Student: How can a nanobody grip a patch where acidic side chains sit among leucines, tyrosines and exposed backbone? That is the problem posed by this site on the UPF0102 protein HCT46_00805 from Entomospira.

Target: MKVFTINISKKRGQQGEDFAATFLSKMGIKIIERNFKSVYGEVDIIGEVNHECLAFIEVKSWSTYQFSDLEYSISTRKRKRIIQTSHIYLLEHPEFELYQIRYDILFLTWRSKQLNYITNAFEGDGTPR

Starting nanobody: QLQLVESGGGLVQAGGSLRLSCTASGSVGDMGWFRQGPGKEREFVASIRRPGGEPYYADSVKGRFTISRDNAKNTLYLQMNSLKSEDTAVYYCAAKDLLGSFLGARHWGKGTRVTVSS

Predicted structure:
């Protein structure tokens, strides 16, 4: 698990997910798809890392964020839905079947104007990191 | 300890053909090919799911490349026809371990070089 923290400034009219997508692109993550929905749930951003890894990224907006609360901010139910939705995506996209799979969380904290990006936030069985 | 050993690369004229092989030292699930051209990032070429699996191809190679596997020999093949200079790359075999699906660890071969002269 790695944590990246930056200060953000909000541009007029910019949505939080749009800002997250811009940050992820600067991190070298190619945005493949956004807001992918399945019967089980939704994944906010699907990104490709170095042509070798597919990251399923949940974007959360909070007024404040304390890093020590990460594990408590993602319910078992929410993790399960993200994982099930990712499996549907992978079945529909065989080009990624040989990729490594990871689940990331990106926090946007508007009051403190921070972005916190946490890679490998939980395992593919839903176990928090 | 899973090892993937590619062979069959070489120099070939544009329009020609080559057949790549990849032998796995142990049980594997899904297998496929990636390639890395000069100054480029590694990219997907083709994959085939374990048992009787459907092949899948990158758009740039559809109709020219054929992936197949011989499960008895634990060997993956890539038949490359109508080769173009853009196909010049180091070709890497990839496989997921016996778990096979999205949870399996991915393994890489050492690569075999293909050079297509114009």
């Amino acid at each position: 698990m790695k944590v990246f923290t930056i200060n953000i400034s909000k541009k007029r009219g910019q949505q939080g997910e749009d800002f997250a997508a811009t940050f992820l692109s600067k991190m070298g993550i190619k945005i493949i798809e956004r807001n992918f929905k399945s019967v089980y749930g939704e994944v906010d951003i699907i990104g490709e890392v170095n042509h070798e890894c597919l990251a399923f990224i949940e974007v959360k907006s909070w007024s404040t964020y304390q890093f020590s609360d990460l594990e408590y901010s993602i319910s078992t139910r929410k993790r399960k839905r993200i994982i099930q939705t990712s499996h549907i995506y992978l079945l529909e996209h065989p080009e990624f079947e040989l990729y490594q799979i990871r689940y990331d969380i990106l926090f946007l904290t508007w009051r403190s104007k921070q972005l916190n990006y946490i890679t490998n936030a939980f395992e593919g069985d839903g176990t928090p990191r | 300890q899973l090892q993937l050993v590619e062979s069959g690369g070489g120099l070939v004229q544009a329009g020609g053909s080559l057949r790549l092989s990849c032998t796995a030292s142990g049980s594997v699930g899904d297998m496929g090919w990636f390639r890395q051209g000069p100054g480029k990032e590694r990219e997907f070429v083709a994959s085939i799911r374990r048992p009787g699996g459907e092949p899948y191809y990158a758009d740039s190679v559809k109709g020219r490349f054929t992936i197949s596997r011989d499960n008895a020999k634990n060997t993956l093949y890539l038949q490359m026809n109508s080769l173009k200079s853009e196909d010049t790359a180091v070709y890497y075999c990839a496989a997921k371990d016996l778990l096979g699906s999205f949870l399996g660890a991915r393994h890489w071969g050492k690569g075999t070089r293909v050079t297509v002269s114009s």

Tutor: The complexes are modelled, so structures and binding outcomes alike are predictions rather than measurements. Numbering runs sequentially along each chain, not by an antibody scheme. Each design builds on, and is compared with, the best design so far, and only improvements carry forward.

Student: The binder's Ala105 grazes the target's Gln100. Is A105L bad news for binding?

Tutor: No, good news: predicted binding rises, so it stays. Leucine also just grazes Gln100, leaving the gain unexplained.

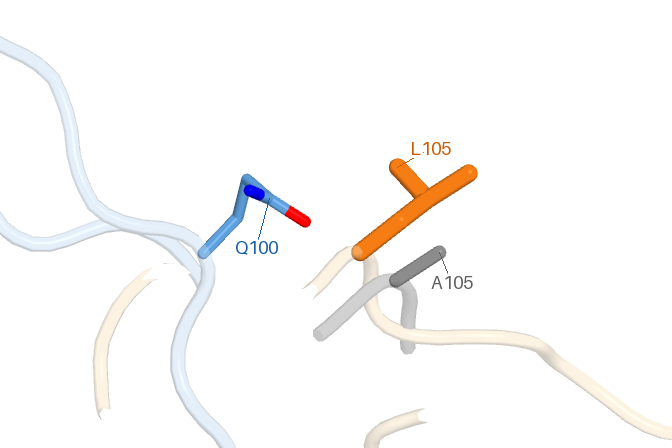
A105L beside target Gln100, with the old side chain gray, the new one orange and target residues blue. Each close-up shows one of several predicted models, with close polar atoms joined by dashes; the description keeps to bonds found in a majority of the models.

Student: Asp30 sits against the target's like-charged Glu97, while Phe102 touches its His87, Leu90, Leu91 and Glu97. Do D30K, F102I and L105H tighten or loosen the modelled complex?

Tutor: They loosen it. Lys30 gains a salt bridge to Glu97, but Ile102 reaches only His87, and His105 has no lasting contact. Lost packing may contribute, though no mutation is isolated.

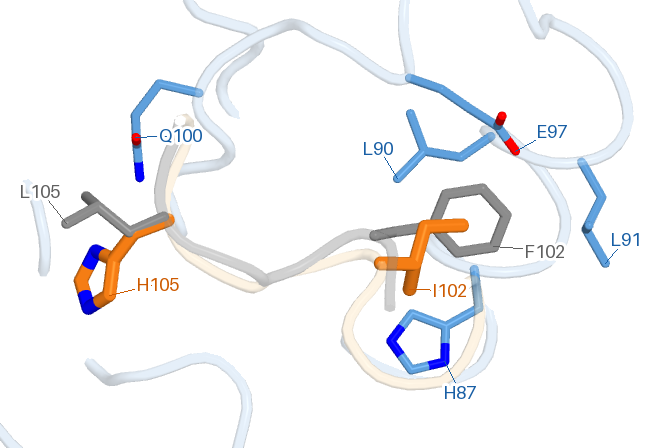
F102I and L105H with target His87, Leu90, Leu91, Glu97 and Gln100.

Student: Tyr56 rests on target Pro94 and Glu95, Phe102 covers the His87 helix, and Gly104 skims Gln100. Would Y56R, F102L and G104Q hurt how the binder sticks?

Tutor: Yes, they're predicted to hurt. The binder has no reliable placement, so contacts can't say why.

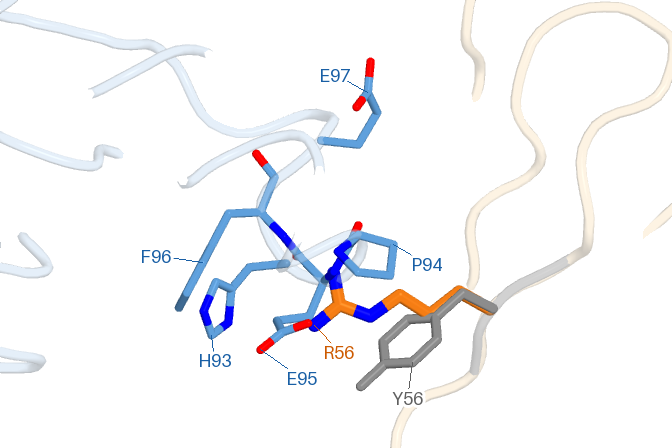
Y56R overlaid on the earlier pose, near target Pro94 and Glu95.

Student: Leu103 nestles against target Ile101, Tyr103 and Gly124. Is L103P bad news?

Tutor: Yes, predicted binding suffers, and the pose is uncertain. Proline restricts the backbone and may pull this loop away from a hydrophobic patch.

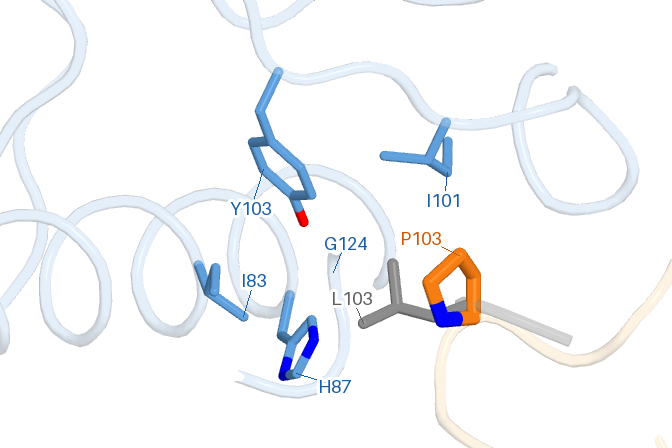
L103P with target Ile101, Tyr103 and Gly124.

Student: Arg49 and Arg106 form salt bridges with target Glu97 and Glu52 respectively, and Tyr56 covers Pro94. Do R49N, Y56F and R106K tighten or loosen the complex?

Tutor: They loosen the modelled complex greatly, leaving no dependable pose. Losing both arginines beside acidic residues is plausibly costly, but Y56F could matter too.

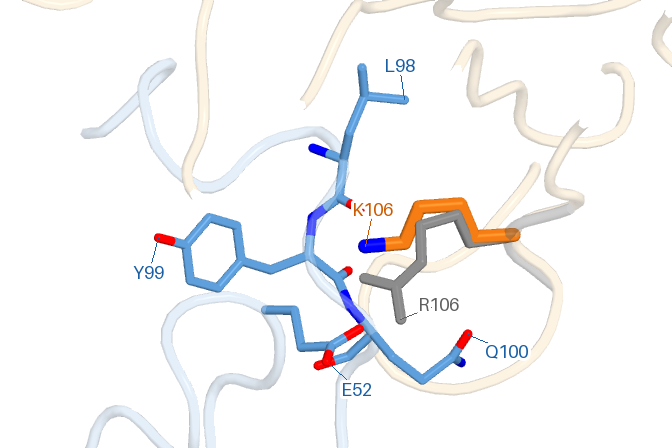
R106K overlaid on the earlier pose, near target Glu52, Leu98 and Gln100.

Student: Gly104 only brushes target Gln100. Would G104N alone hurt?

Tutor: Yes, it's predicted to hurt badly, with no convincing placement. Perhaps this version of the loop needs glycine's flexibility or small size.

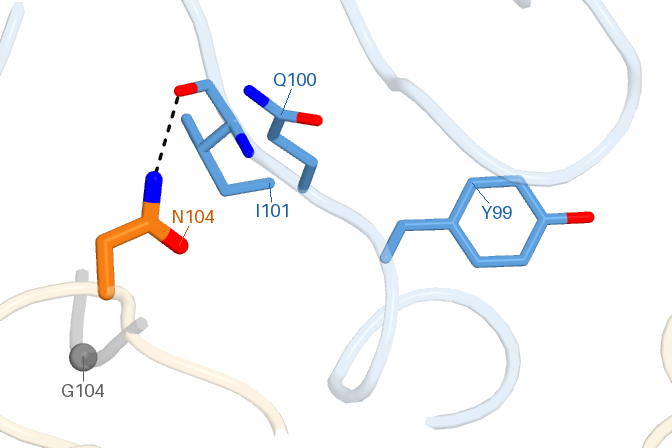
G104N with target Tyr99, Gln100 and Ile101.

Student: Besides pairing with target Glu52, Arg106 hydrogen-bonds to the backbone there and at Leu98. Is R106E bad news?

Tutor: Yes, predicted binding suffers severely. No clear pose emerges, but glutamate would likely repel Glu52, and its side chain cannot donate those hydrogen bonds.

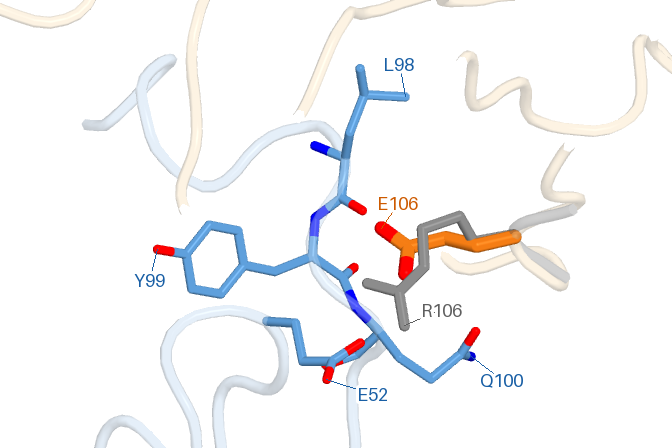
R106E overlaid on the earlier pose, near target Glu52 and Leu98.

Student: Val28 and Ser101 make no lasting contact, while Leu103 lies on the target's Ile101 patch. Do V28T, S101I and L103P tighten or loosen things?

Tutor: They loosen the modelled complex sharply, and its geometry is unresolved. L103P is unfavorable alone, so it probably contributes.

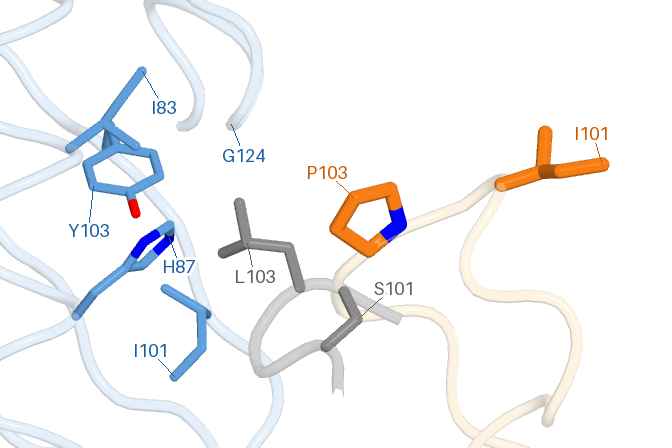
L103P and S101I overlaid on the earlier pose, near target Ile101 and Tyr103.

Student: Asp30 faces target Glu97, Leu103 occupies that same patch, and Leu105 grazes Gln100. Would D30V, L103I and L105G hurt?

Tutor: No, they're predicted to help, and all three carry forward. Val30 lies against target Glu97 and Leu98, Ile103 keeps leucine's partners, and Gly105 has no stable contact. The binder's Glu41 gains a hydrogen bond to target Asn50, and its Phe44 bonds backbone to backbone with His51. Relieving charge repulsion may help, though the credit can't be divided.

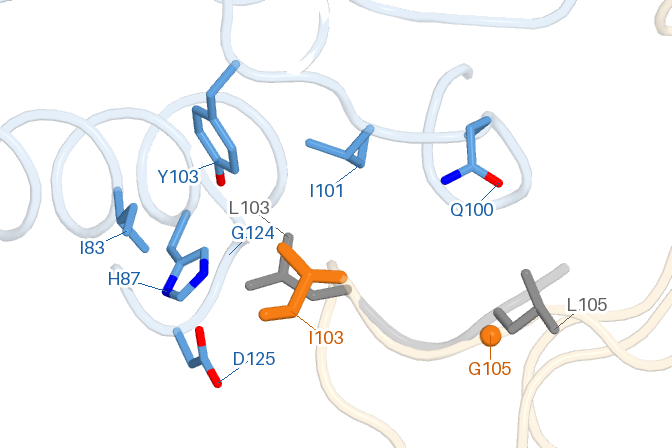
L103I and L105G with target Gln100, Ile101, Tyr103 and Gly124.

Student: Arg106 now holds target Glu52, Gln100 and the Leu98 backbone. Is R106Y bad news?

Tutor: Yes, predicted binding falls steeply, with no trustworthy pose. Tyrosine offers bulk but presumably can't replace arginine's charge and multiple hydrogen-bond donors.

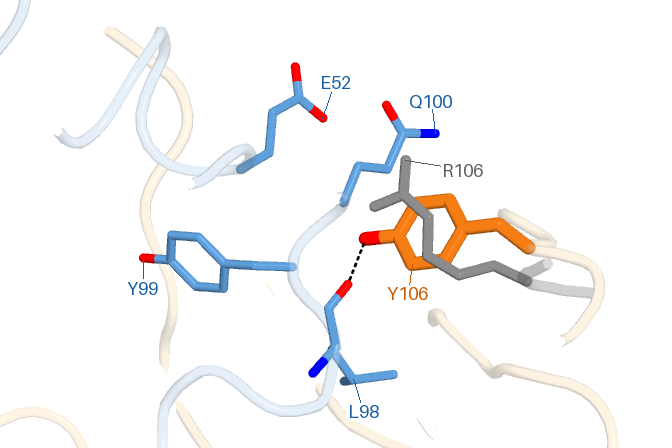
R106Y with target Glu52, Leu98 and Gln100.

Student: Val30 touches target Glu97 and Leu98, Phe102 covers the helix, and Gly104 has no regular partner. Do V30D, F102D and G104N tighten or loosen the complex?

Tutor: They loosen it greatly in the model, and the placement is unclear. Returning an acid beside Glu97 is one possible cause.

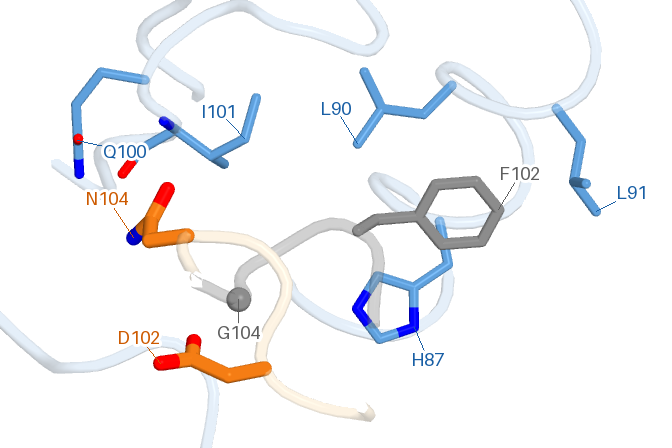
F102D and G104N overlaid on the earlier pose, near target His87, Leu90 and Gln100.

Student: Gly100, like Gly104, lacks a steady partner, and Phe102 still meets target His87, Leu90 and Leu91. Would G100T, F102D and G104N hurt?

Tutor: No, they're predicted to help, giving a new best design so far. Thr100 and Asp102 make no lasting contact, but Asn104 fits against target Gln100 and Ile101, hydrogen-bonding to the former and to the latter's backbone. The binder's Ile103 also reaches Leu90.

Those bonds may offset the lost aromatic packing. Yet G104N fares poorly in the earlier designs, so context seems decisive. This design differs from the preceding one only in having Val30 and Thr100, and either or both could account for the reversal.

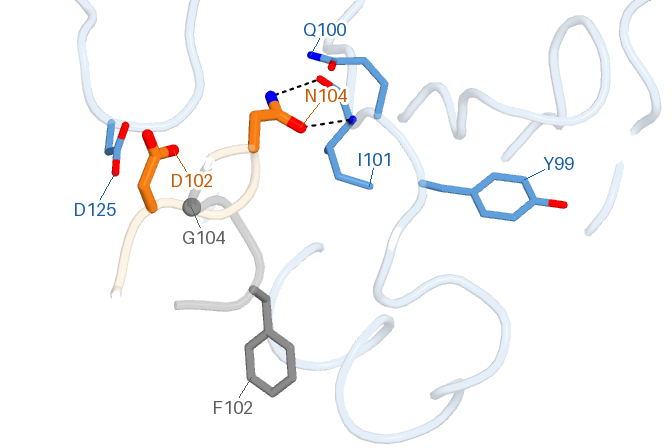
F102D and G104N near target Gln100 and Ile101, with the old binder overlaid on the new pose.

Student: Arg49 pairs with target Glu97 and Arg106 with Glu52, while Asp102 is unengaged. Are R49L, D102E and R106H bad news?

Tutor: Yes, predicted binding suffers. His106 keeps the hydrogen bonds to Leu98 and Gln100, Leu49 merely brushes Glu97, and Glu102 stays unengaged. Both salt bridges vanish, which probably matters, and Asn104 loses its bond to Gln100.

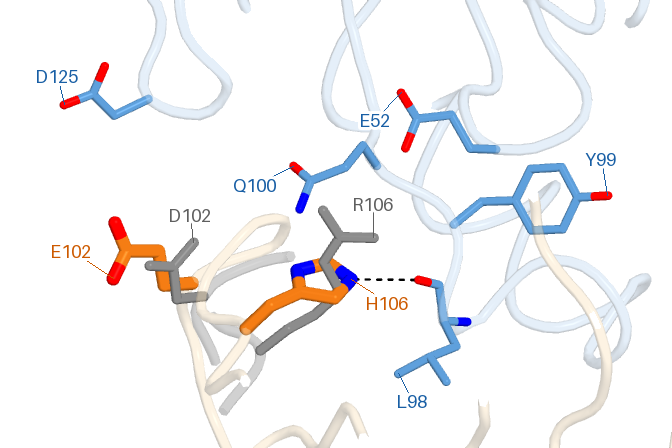
R106H and D102E with target Glu52, Leu98, Gln100 and Asp125.

Student: Tyr56 lies on target Pro94 and Glu95, Ala94 skims Leu98, and Lys96 bonds to the Glu97 backbone. Do Y56D, A94P and K96V tighten or loosen the complex?

Tutor: The modelled complex is far looser, without a settled pose. Possible causes include an acid near Glu95, a proline straining the binder's fold, and losing lysine's hydrogen bond.

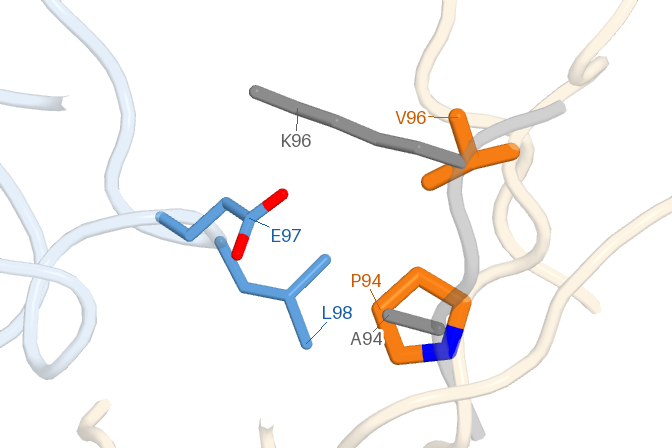
K96V and A94P overlaid on the earlier pose, near target Glu97 and Leu98.

Student: The binder's Pro51, Leu99 and Ser101 have no consistent target contact. Would P51I, L99G and S101R hurt?

Tutor: No, the prediction shows no real effect, so they aren't kept. The replacements don't engage the target either, which probably explains it.

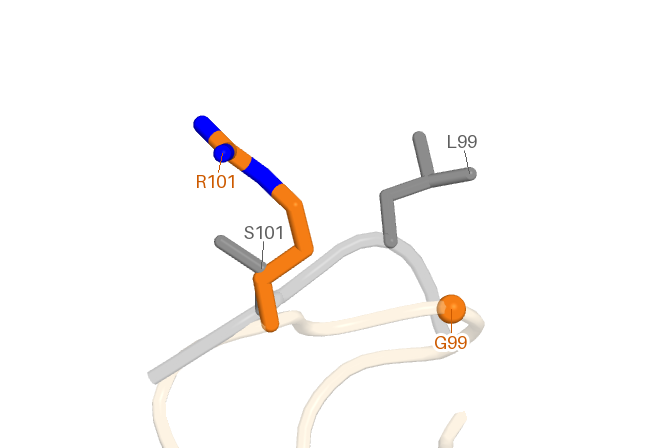
S101R and L99G, with no target residue near enough to draw.

Student: Met31 and Ser47 graze target Leu98, Ser47 also skims Glu95, and Tyr56 covers Pro94 and Glu95. Are M31Y, S47K and Y56W bad news?

Tutor: Yes, predicted binding suffers heavily. All three side chains grow, so crowding is plausible, but there's no reliable pose to confirm it.

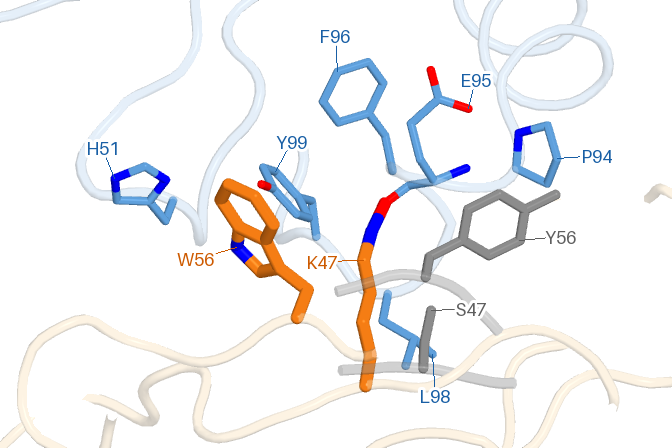
S47K and Y56W with target Pro94, Glu95 and Leu98.

Student: Gly32 brushes target Leu98, Tyr56 rests on Pro94, and Asn104 bonds to Gln100 and Ile101. Do G32A, Y56L and N104Y tighten or loosen the complex?

Tutor: They loosen the modelled complex greatly, leaving the arrangement in doubt. Tyrosine probably can't reproduce asparagine's close hydrogen bonds, although the other mutations may share responsibility.

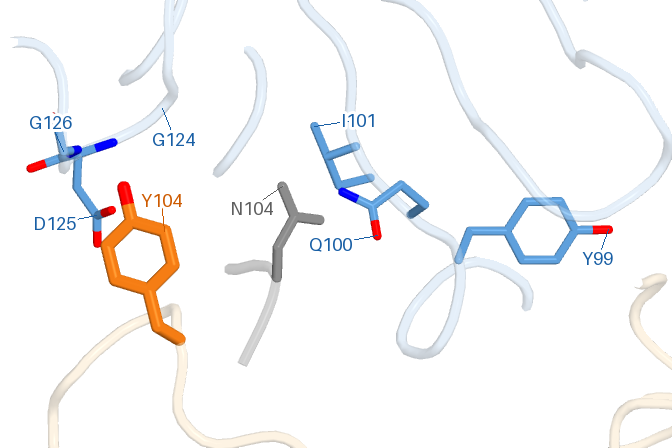
N104Y overlaid on the earlier pose, near target Gln100 and Ile101.

Student: Which design comes out best overall?

Tutor: The one carrying D30V, G100T, F102D, L103I, G104N and A105G relative to the start. Its predicted binding is far better, with moderate confidence in the interface.

Final nanobody: QLQLVESGGGLVQAGGSLRLSCTASGSVGVMGWFRQGPGKEREFVASIRRPGGEPYYADSVKGRFTISRDNAKNTLYLQMNSLKSEDTAVYYCAAKDLLTSDINGRHWGKGTRVTVSS

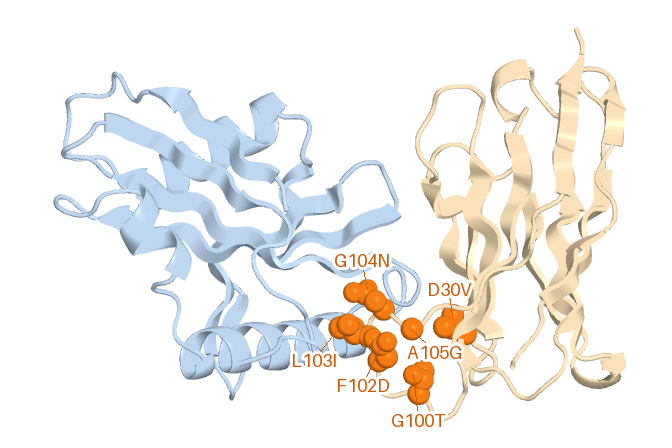
The final complex, with the target pale blue, the binder pale orange and side chains that differ from the start as orange spheres.

Student: So what does this target want from a binder?

Tutor: The predictions favor positive charges facing its acids: the binder's Arg42 and Arg106 at Glu52, and Arg49 at Glu97. Arg106 has the clearest support, since glutamate or tyrosine there is very costly alone.

They also favor hydrophobic packing, with Val30 and Phe34 on target Leu98, Phe44 on Tyr99, Tyr56 on Pro94, and Ile103 among His87, Leu90 and Ile101. Lys96 and Asn104 add hydrogen bonds to the target's backbone, though asparagine seems to need a compatible sequence around it. An aromatic at binder position 102 is dispensable in the final setting.

On the binder, the predictions argue against proline at 103 and losing arginine at 106. More tentatively, because these changes only come alongside others, they discourage an acid at 30 and replacing Tyr56.